The binding site on the flagellar protein FlgN, from an unclassified Bdellovibrionales bacterium, posed a problem of mixed chemistry. Its helices presented leucines, isoleucines and alanines interspersed with charged and amide side chains, so a binder had to cover nonpolar surface while leaving the polar groups with partners or access to water. The starting point was a 64-residue minibinder with two helices. Nothing was assayed, and every structure and every effect on binding described here was a model's prediction.

Target sequence: MNNFNTKLHTYYFQVVDLWSRLCEEHTKLFEATCAEYAELLENNINKLESLLKEKESIISQINFLDGLRTQIIKKIETETNQKVDSIGNLISLMTEFEEHNNQKHLWRFNQILIDIIEKIQAQNKKNQMFINKAALALQEIKDEVLGQKTYSTYTNRGLKKSKTTEKIVVEKT

Starting binder: MSILEELQEDLEFFQELLAELEEMHAADPGSEEIKRYMRITRRLIRFTKEQIKVVKLMNEYNNN

The two are predicted to dock like this:
């Protein structure tokens, strides 16, 4: 047994725990991003404010966990004299290690994390489309509330004036 | 144009709209319609700001 494998064993459980915690926090972020969209449709201002505080806490926790990843990569590089240039290289190194021990914990958590990140990215697109539609509908209502003369001011600011003038959901909720 | 750039343009629009609504509110403080649009616009500003934070965070993962 070489010293390299003994040093990897020391950090393996820390890496697995870190990925498990990243999965948990990204799941919370996905759920909060979906809930935020739903609460906007329901016009519940108090619940939206609570979700905003929760999202900030989740984002802060993810940033903290990302810092721990950086620290653990540096420790592994120092103790093994092997450069770990990326998260992908770390995963490859540690999944080879766990496979030799008949374990799949890190590989499984990494697949889950990738899937959750893809779901968050898909929800981000939906939320952006909703916000765009809300802006266009409010621009039309702005003419009714604020008068016609303010409408011409907005043509110079690069707001979208597409022929796709879909009804805004926010207007009803 | 990127999702982030579109969100930033939408945020600027909502902020300008809120400023105009606040002026109208000062001139007509009894209008429930103006108050309603102020509440809607403030909510969209909060939502858009948080969505920008989430999009920025996910953009950091595109390199992983």
């Amino acid at each position: 047994m070489n010293n390299f494998n003994t040093k990897l064993h020391t950090y393996y459980f820390q890496v697995v725990d870190l990925w498990s915690r990243l999965c948990e926090e990204h799941t919370k972020l996905f759920e909060a991003t979906c809930a935020e969209y739903a609460e906007l449709l329901e016009n519940n201002i108090n619940k939206l404010e609570s979700l905003l505080k929760e999202k900030e806490s989740i984002i802060s926790q993810i940033n903290f966990l990302d810092g721990l990843r950086t620290q653990i990569i540096k420790k592994i590089e120092t103790e093994t004299n092997q450069k770990v240039d990326s998260i992908g290289n770390l995963i490859s190194l540690m999944t080879e290690f766990e496979e030799h021990n008949n374990q799949k914990h890190l590989w499984r958590f990494n697949q889950i994390l990738i899937d959750i990140i893809e779901k968050i990215q898909a929800q981000n697109k939906k939320n952006q489309m909703f916000i765009n539609k809300a802006a266009l509908a409010l621009q039309e209502i702005k003419d009714e509330v604020l008068g016609q003369k303010t409408y011409s001011t907005y043509t110079n600011r690069g707001l979208k004036k597409s022929k796709t003038t879909e009804k805004i959901v926010v207007e009803k909720t | 144009m990127s999702i982030l750039e579109e969100l930033q343009e939408d945020l600027e629009f909502f902020q300008e709209l809120l400023a105009e609504l606040e002026e109208m509110h000062a001139a007509d403080p009894g209008s429930e319609e103006i108050k309603r649009y102020m509440r809607i616009t403030r909510r969209l500003i909060r939502f858009t700001k948080e969505q920008i934070k989430v999009v920025k965070l996910m953009n950091e993962y595109n390199n992983n």

Each mutant was made from the reference, meaning the best design up to that point, and compared with it. The starting binder was the first reference, and edits always refer to binder residues.

The mutant with F14H, E16Q and R43N came out behind in the prediction. Binder F14 had rested on target I131, A134, A135 and L138, whereas histidine only grazed that helix. Binder Q16 lost the salt bridge to target R157. The asparagine at binder position 43 hydrogen-bonded to target E49 but gave up the arginine's contacts with target L40, N43, I45 and L48. The pose shifted, and the cost could not be assigned to any one edit.

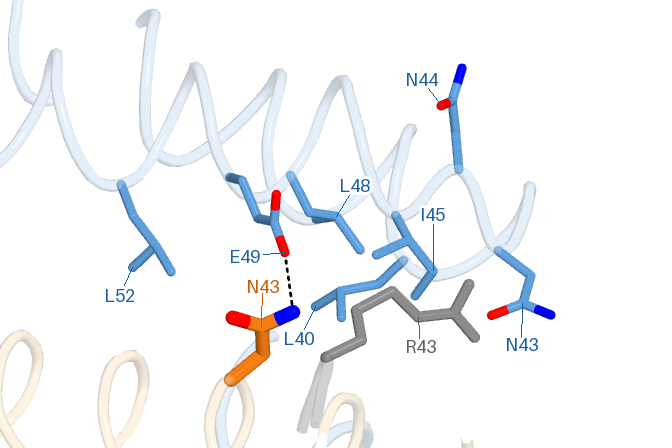
R43N is shown with the old side chain in gray, the new one in orange, and target residues including L40, I45, L48 and E49 in blue. These views use one predicted model apiece and draw its polar contacts as dashes; only those that persist from model to model count as bonds in the text.

With Y37S, predicted binding was greatly reduced. The tyrosine had lain against target L138 and I141, while serine only brushed target V170 in a different pose. A large side chain on this nonpolar patch probably helped to hold the binder in place.

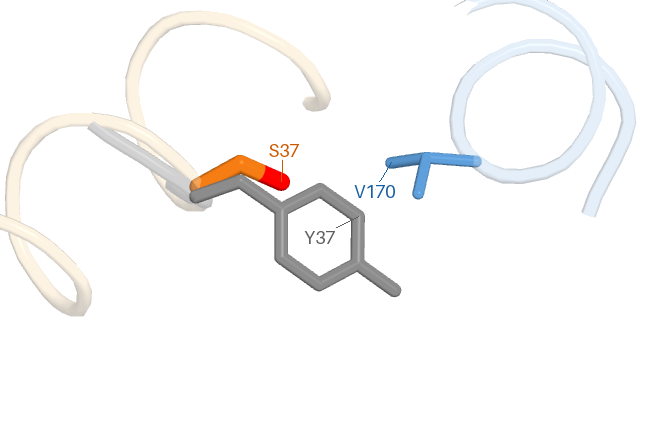
Y37S is shown near target V170, with the old binder laid onto the new pose.

R46F was predicted to be very harmful. Phenylalanine still touched target E49 and L52, but it could not replace the arginine's salt bridge to E49. That charge pair seemed important in this reference, although contacts also changed elsewhere.

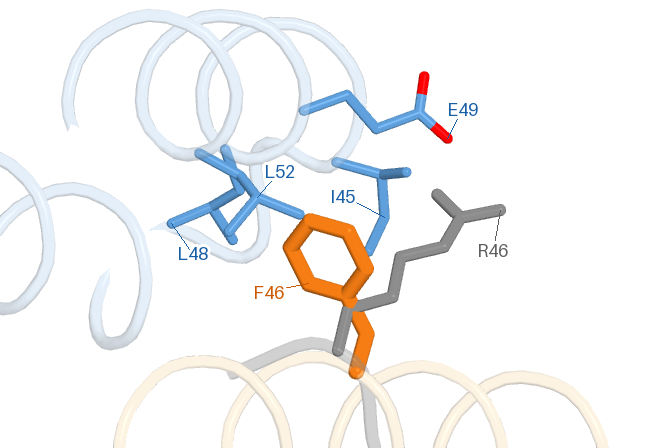
R46F is shown beside target I45, L48, E49 and L52.

R43L left predicted binding essentially unchanged and was not kept. Leucine gave up target L40 and the hydrogen bond to target N43, stayed on target I45 and L48, and reached target E49 and L52. Nearby, binder R39 gained a hydrogen bond to target N46 and a salt bridge to target E49, while binder E6 let go of target Q128. The gains and losses apparently balanced.

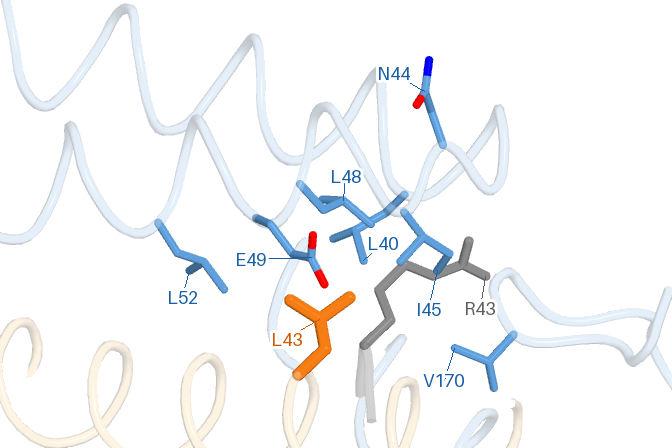
R43L is shown among target L40, I45, L48, E49 and L52.

N62M was predicted to be harmless but no help, so the reference stayed. A hydrogen bond to target Q121 was exchanged for nonpolar contact with target I117, suggesting that this end of the binder could use either kind of interaction.

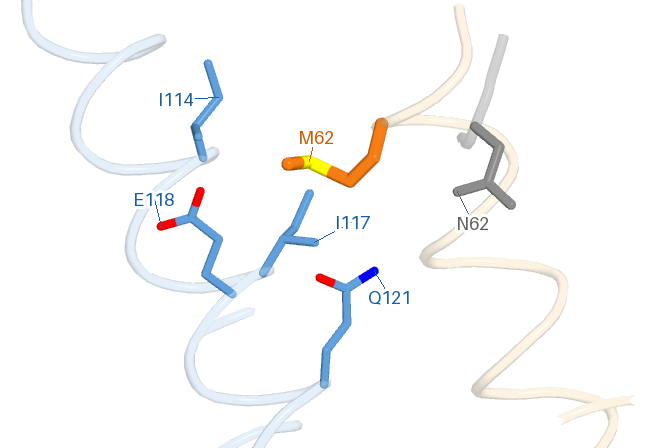
N62M is shown with target I114, I117, E118 and Q121.

With E16K, the modelled interaction got much weaker. Glutamate had formed a salt bridge with target R157, whereas lysine found no lasting partner and the binder adopted a different pose. Replacing an attraction with a potential repulsion may have destabilized the original arrangement.

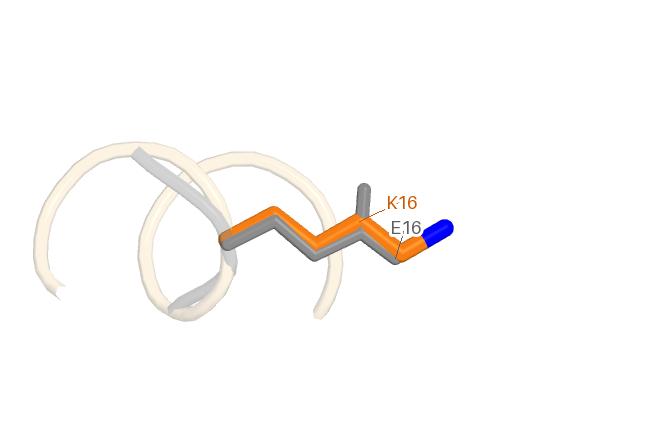
E16K is shown with the old binder laid onto the new pose and no target residue close enough to draw.

The combination of E6Q, E16T and E50F came out far behind in the prediction. In the reference, binder E6 hydrogen-bonded to target Q128, binder E16 paired with target R157, and binder E50 lay on target L52 near the like charge of target E56. The mutant could not be placed reliably, so its contacts were unknown. It was another setback involving the loss of binder E16, but the other edits could also have been responsible.

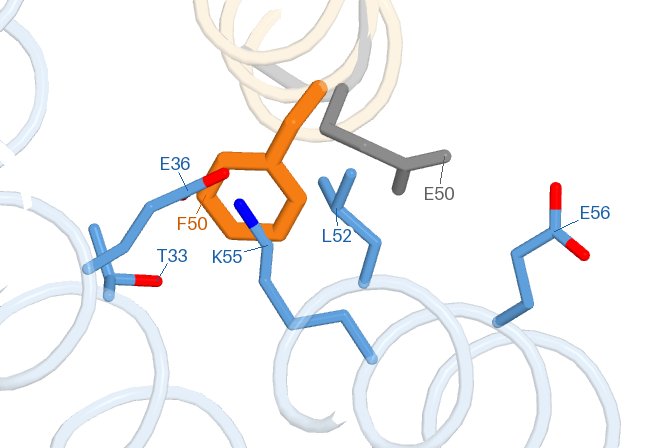
E50F is shown near target E36, L52, K55 and E56, with the mutant laid onto the reference pose.

Together, L7K, L44W and T48F sharply reduced predicted binding. Binder L7 and T48 had both touched target I131, and binder L44 had fitted against target L40 and A134. No dependable pose emerged. A new charge and two bulky rings may have been too much for this largely nonpolar region, though their effects were not separated.

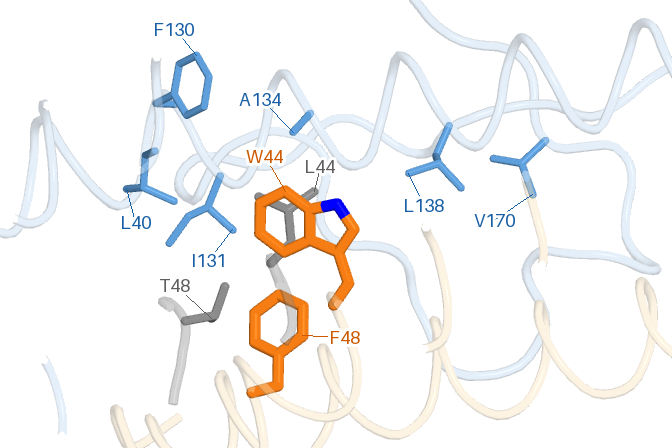
L44W and T48F are shown with target L40, F130, I131, A134 and L138.

The modelled interaction also got much weaker with I40L, F47W and V54A. Binder I40 had made no persistent contact, binder F47 had sat among target E36, L40, N127 and I131, and binder V54 had touched target L29. The mutant's placement was uncertain, leaving crowding by tryptophan and lost packing at alanine as possibilities only.

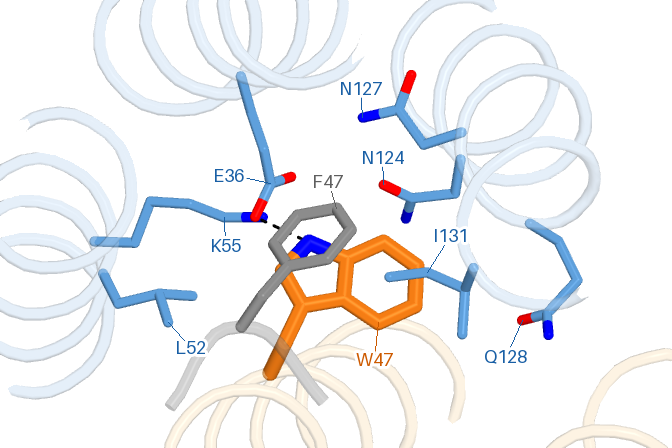
F47W is shown among target E36, L52, N127 and I131.

R36M, Q51L and V54Y were predicted to be very harmful as a set. Binder R36 had no regular partner, but binder Q51 had hydrogen-bonded to target N124 and N127, which a leucine side chain cannot do. Tyrosine also needed more room than the valine beside target L29. Either change might have mattered, but there was no trustworthy pose to distinguish them.

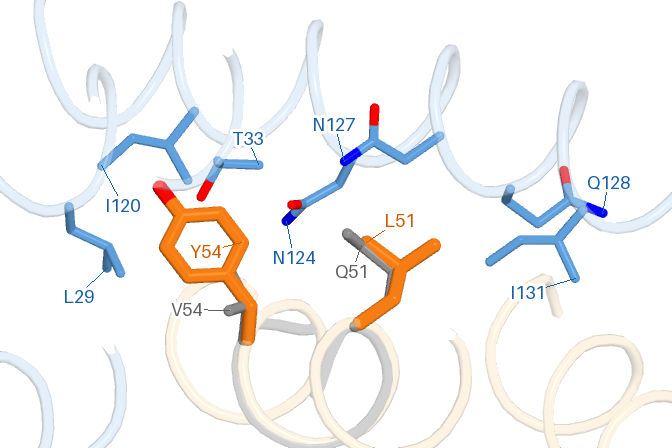
V54Y and Q51L are shown near target L29, N124, N127 and I131, with the mutant laid onto the reference pose.

The mutant carrying E20R, M24R and E50D came out about level in the prediction and was not adopted. At binder position 20, a salt bridge with target K142 became a pairing of like charges. Both new arginines touched target L146, however, and binder R24 hydrogen-bonded to its backbone, which may have compensated. Binder D50 stayed on target L52 and still had an acidic neighbor, now target E36 in place of E56.

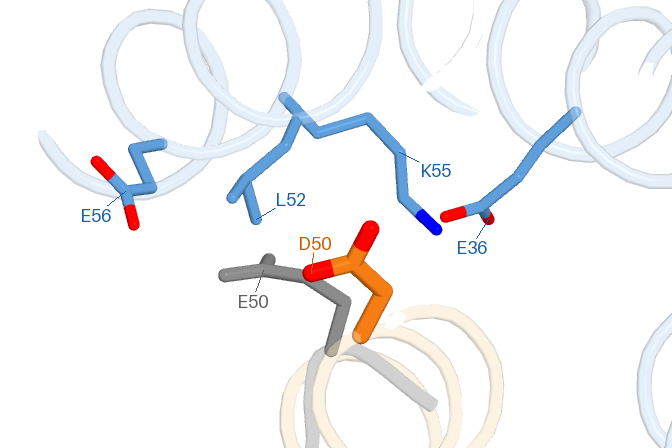
E50D is shown beside target E36, L52, K55 and E56.

F13T greatly reduced predicted binding. The ring had spanned target A135, L138, Q139 and Y154, and with threonine the binder had no well-defined placement. Since this was a single edit, it suggested that a small polar side chain could not stand in for broad hydrophobic coverage here.

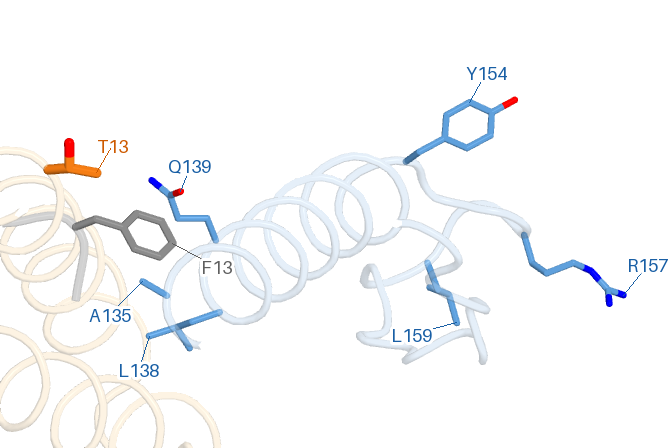
F13T is shown with target A135, L138, Q139 and Y154.

With E6W, R43K and L57A, the mutant fell far behind in the prediction. Binder W6 touched target N132 instead of hydrogen-bonding to target Q128. Binder K43 kept target I45 and L48 but lost target L40 and N43, and binder A57 no longer reached target I59 and I62. The lost leucine packing was a plausible contributor, though it was not tested alone.

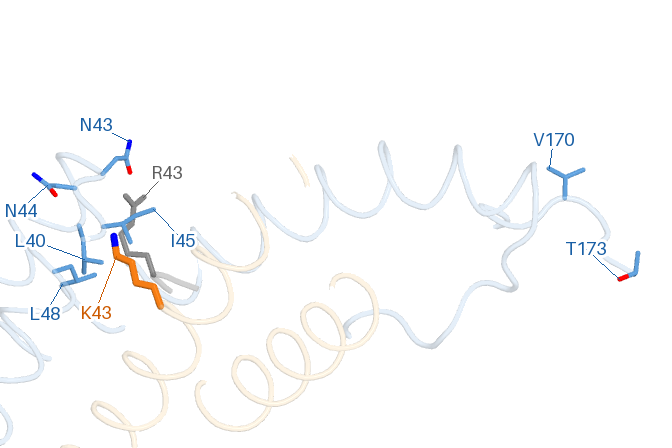
R43K is shown among target L40, N43, I45 and L48.

With R43L, F47A and M58Q, predicted binding was improved, and this mutant became the reference. Binder L43 lay against target I45, L48, E49 and L52. Binder A47 touched only target L52, giving up the ring's contacts with target E36, L40, N127 and I131. Binder Q58 kept the methionine's contact with target I117, lost target I120, and hydrogen-bonded to target Q121. The pose shifted: binder D10 gained hydrogen bonds to target Q128 and N132, binder F13 reached target L136, and binder I3 came away from the target.

Removing the ring may have let the helices settle differently, but no edit could take the credit alone. R43L had been neutral by itself, which implied that at least one of its companions was needed. The same new contacts of binder D10 and F13 had also appeared in the first mutant, so they did not guarantee a gain.

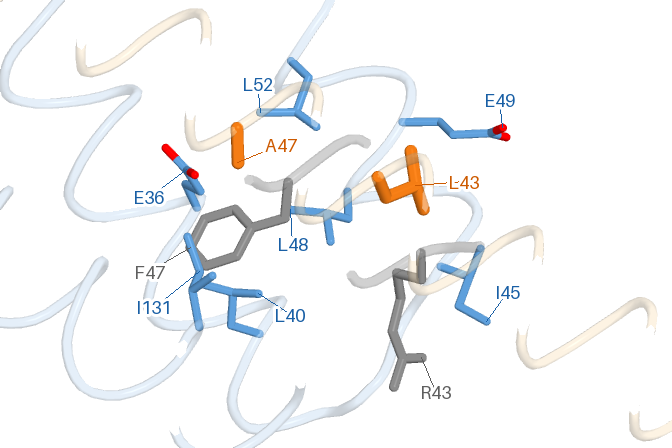
R43L and F47A are shown with target E36, L40, I45, L48, E49, L52 and I131.

L57R made the modelled interaction much weaker than that of the new reference. Leucine had rested against target I62 and N63, whereas arginine formed a salt bridge with target D66. The pose shifted, and distant contacts were lost, including the hydrogen bond from binder D10 to target N132. The new charge pair apparently did not repay the loss of the leucine's fit, consistent with the earlier mutant containing L57A.

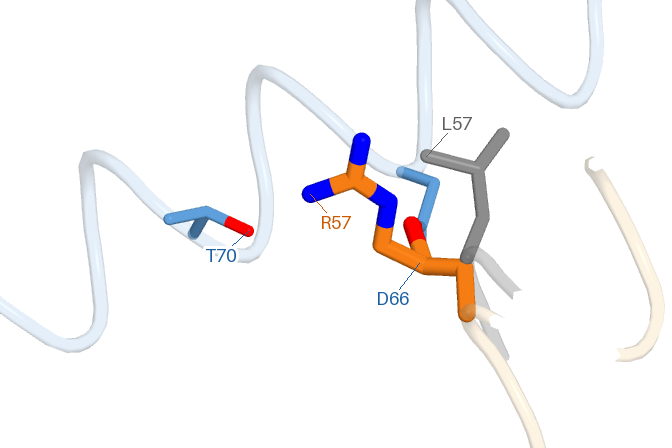
L57R is shown near target D66 and T70, with the old binder laid onto the new pose.

L21F came out ahead in the prediction and was carried forward into the reference. Leucine had touched only target K142. Phenylalanine kept that contact and extended to target L138, while binder F13 regained target A135. The larger ring probably covered more of the nonpolar surface formed by the target leucine and the hydrocarbon portion of the lysine.

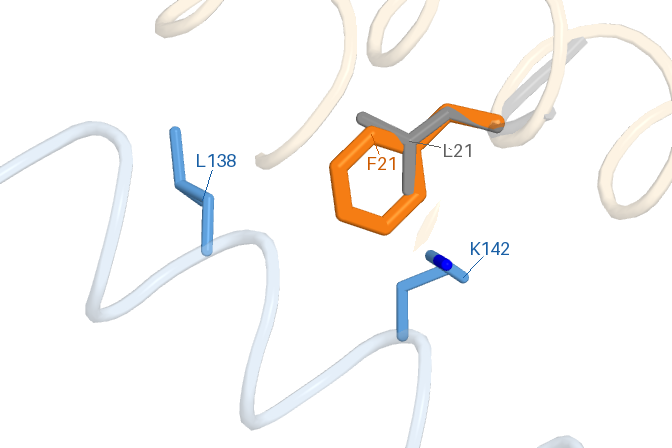
L21F is shown beside target L138 and K142.

A47N was predicted to be harmful. Alanine had sat against target L52, but asparagine only skimmed target E36, L52, K55 and I131, and binder L7, D10 and F13 lost contacts on the other helix. An amide with no steady hydrogen-bond partner was likely a poor match for this spot.

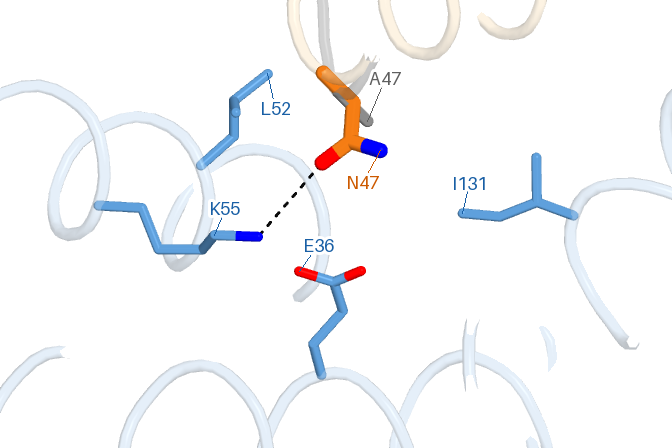
A47N is shown among target E36, L52, K55 and I131.

Predicted binding was reduced by L17F, R39D and E50K together. Binder F17 retained target L138, Q139 and K142 but lost target A135, and neighboring binder F13 lost its packing along that helix. Binder D39 kept none of the arginine's interactions with target I45, N46 and E49. Binder K50 left target L52 but turned a like-charge approach to target E56 into a salt bridge. Any benefit from that pairing seemed to be outweighed by the losses.

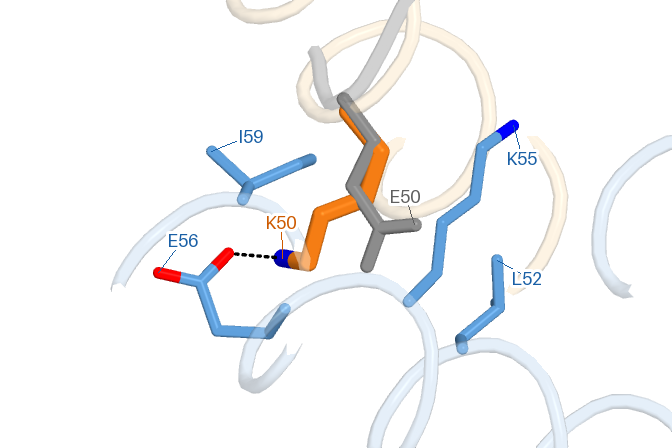
E50K is shown with target L52, K55, E56 and I59.

R46F, made this time on the updated reference, left predicted binding about unchanged and was not kept. The arginine had touched target L52 and formed a salt bridge with target E56, and the ring lay against target L52, K53 and E56. In the starting binder, the same edit had removed a bridge to target E49 at a large predicted cost. Binder R39 now supplied that bridge, which may explain why binder R46 had become replaceable.

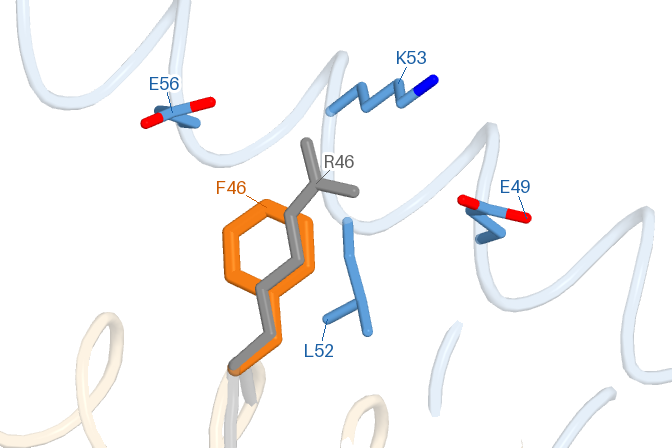
R46F is shown beside target E49, L52, K53 and E56.

The best design overall carried L21F, R43L, F47A and M58Q. It came out far ahead of the starting binder in the prediction, and its interface was modelled with confidence.

Final binder: MSILEELQEDLEFFQELLAEFEEMHAADPGSEEIKRYMRITRLLIRATKEQIKVVKLQNEYNNN

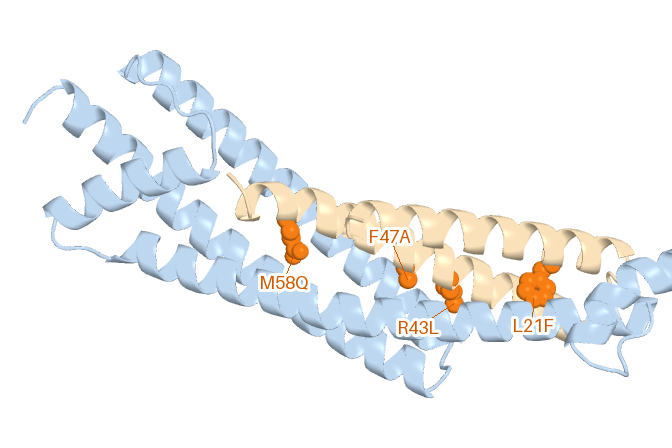
The whole final complex is shown with the target in pale blue, the binder in pale orange, and the side chains that differ from the start as orange spheres.

Taken together, the predictions favored large hydrophobic side chains along the target helix running from I131 to K142. Single edits supported aromatic rings at binder positions 13, 21 and 37, and binder F14, L17 and L44 completed that surface. Facing target I45, L48 and L52, the favored combination was leucine at binder position 43 and a small alanine at 47, which arrived together with a glutamine at 58 that hydrogen-bonded to target Q121. Leucine remained the preferred residue at binder position 57, against target I62.

Around this core, the favored design placed polar partners: binder D10 with target Q128 and N132, binder R39 with target N46 and E49, and binder Y61 with target D66 and R69. A positive partner for target E49 appeared worth keeping, as did the acid at binder position 16 in the starting pose, whereas the salt bridges to target K142 and E56 could be traded for other contacts. The predictions argued against shrinking the rings at binder positions 13 and 37 to small polar residues, putting asparagine at 47, or giving up the leucine at 57 for a salt bridge. More tentatively, because those edits came in groups, they also disfavored adding bulk at binder positions 44, 47, 48 and 54 in the middle of the interface.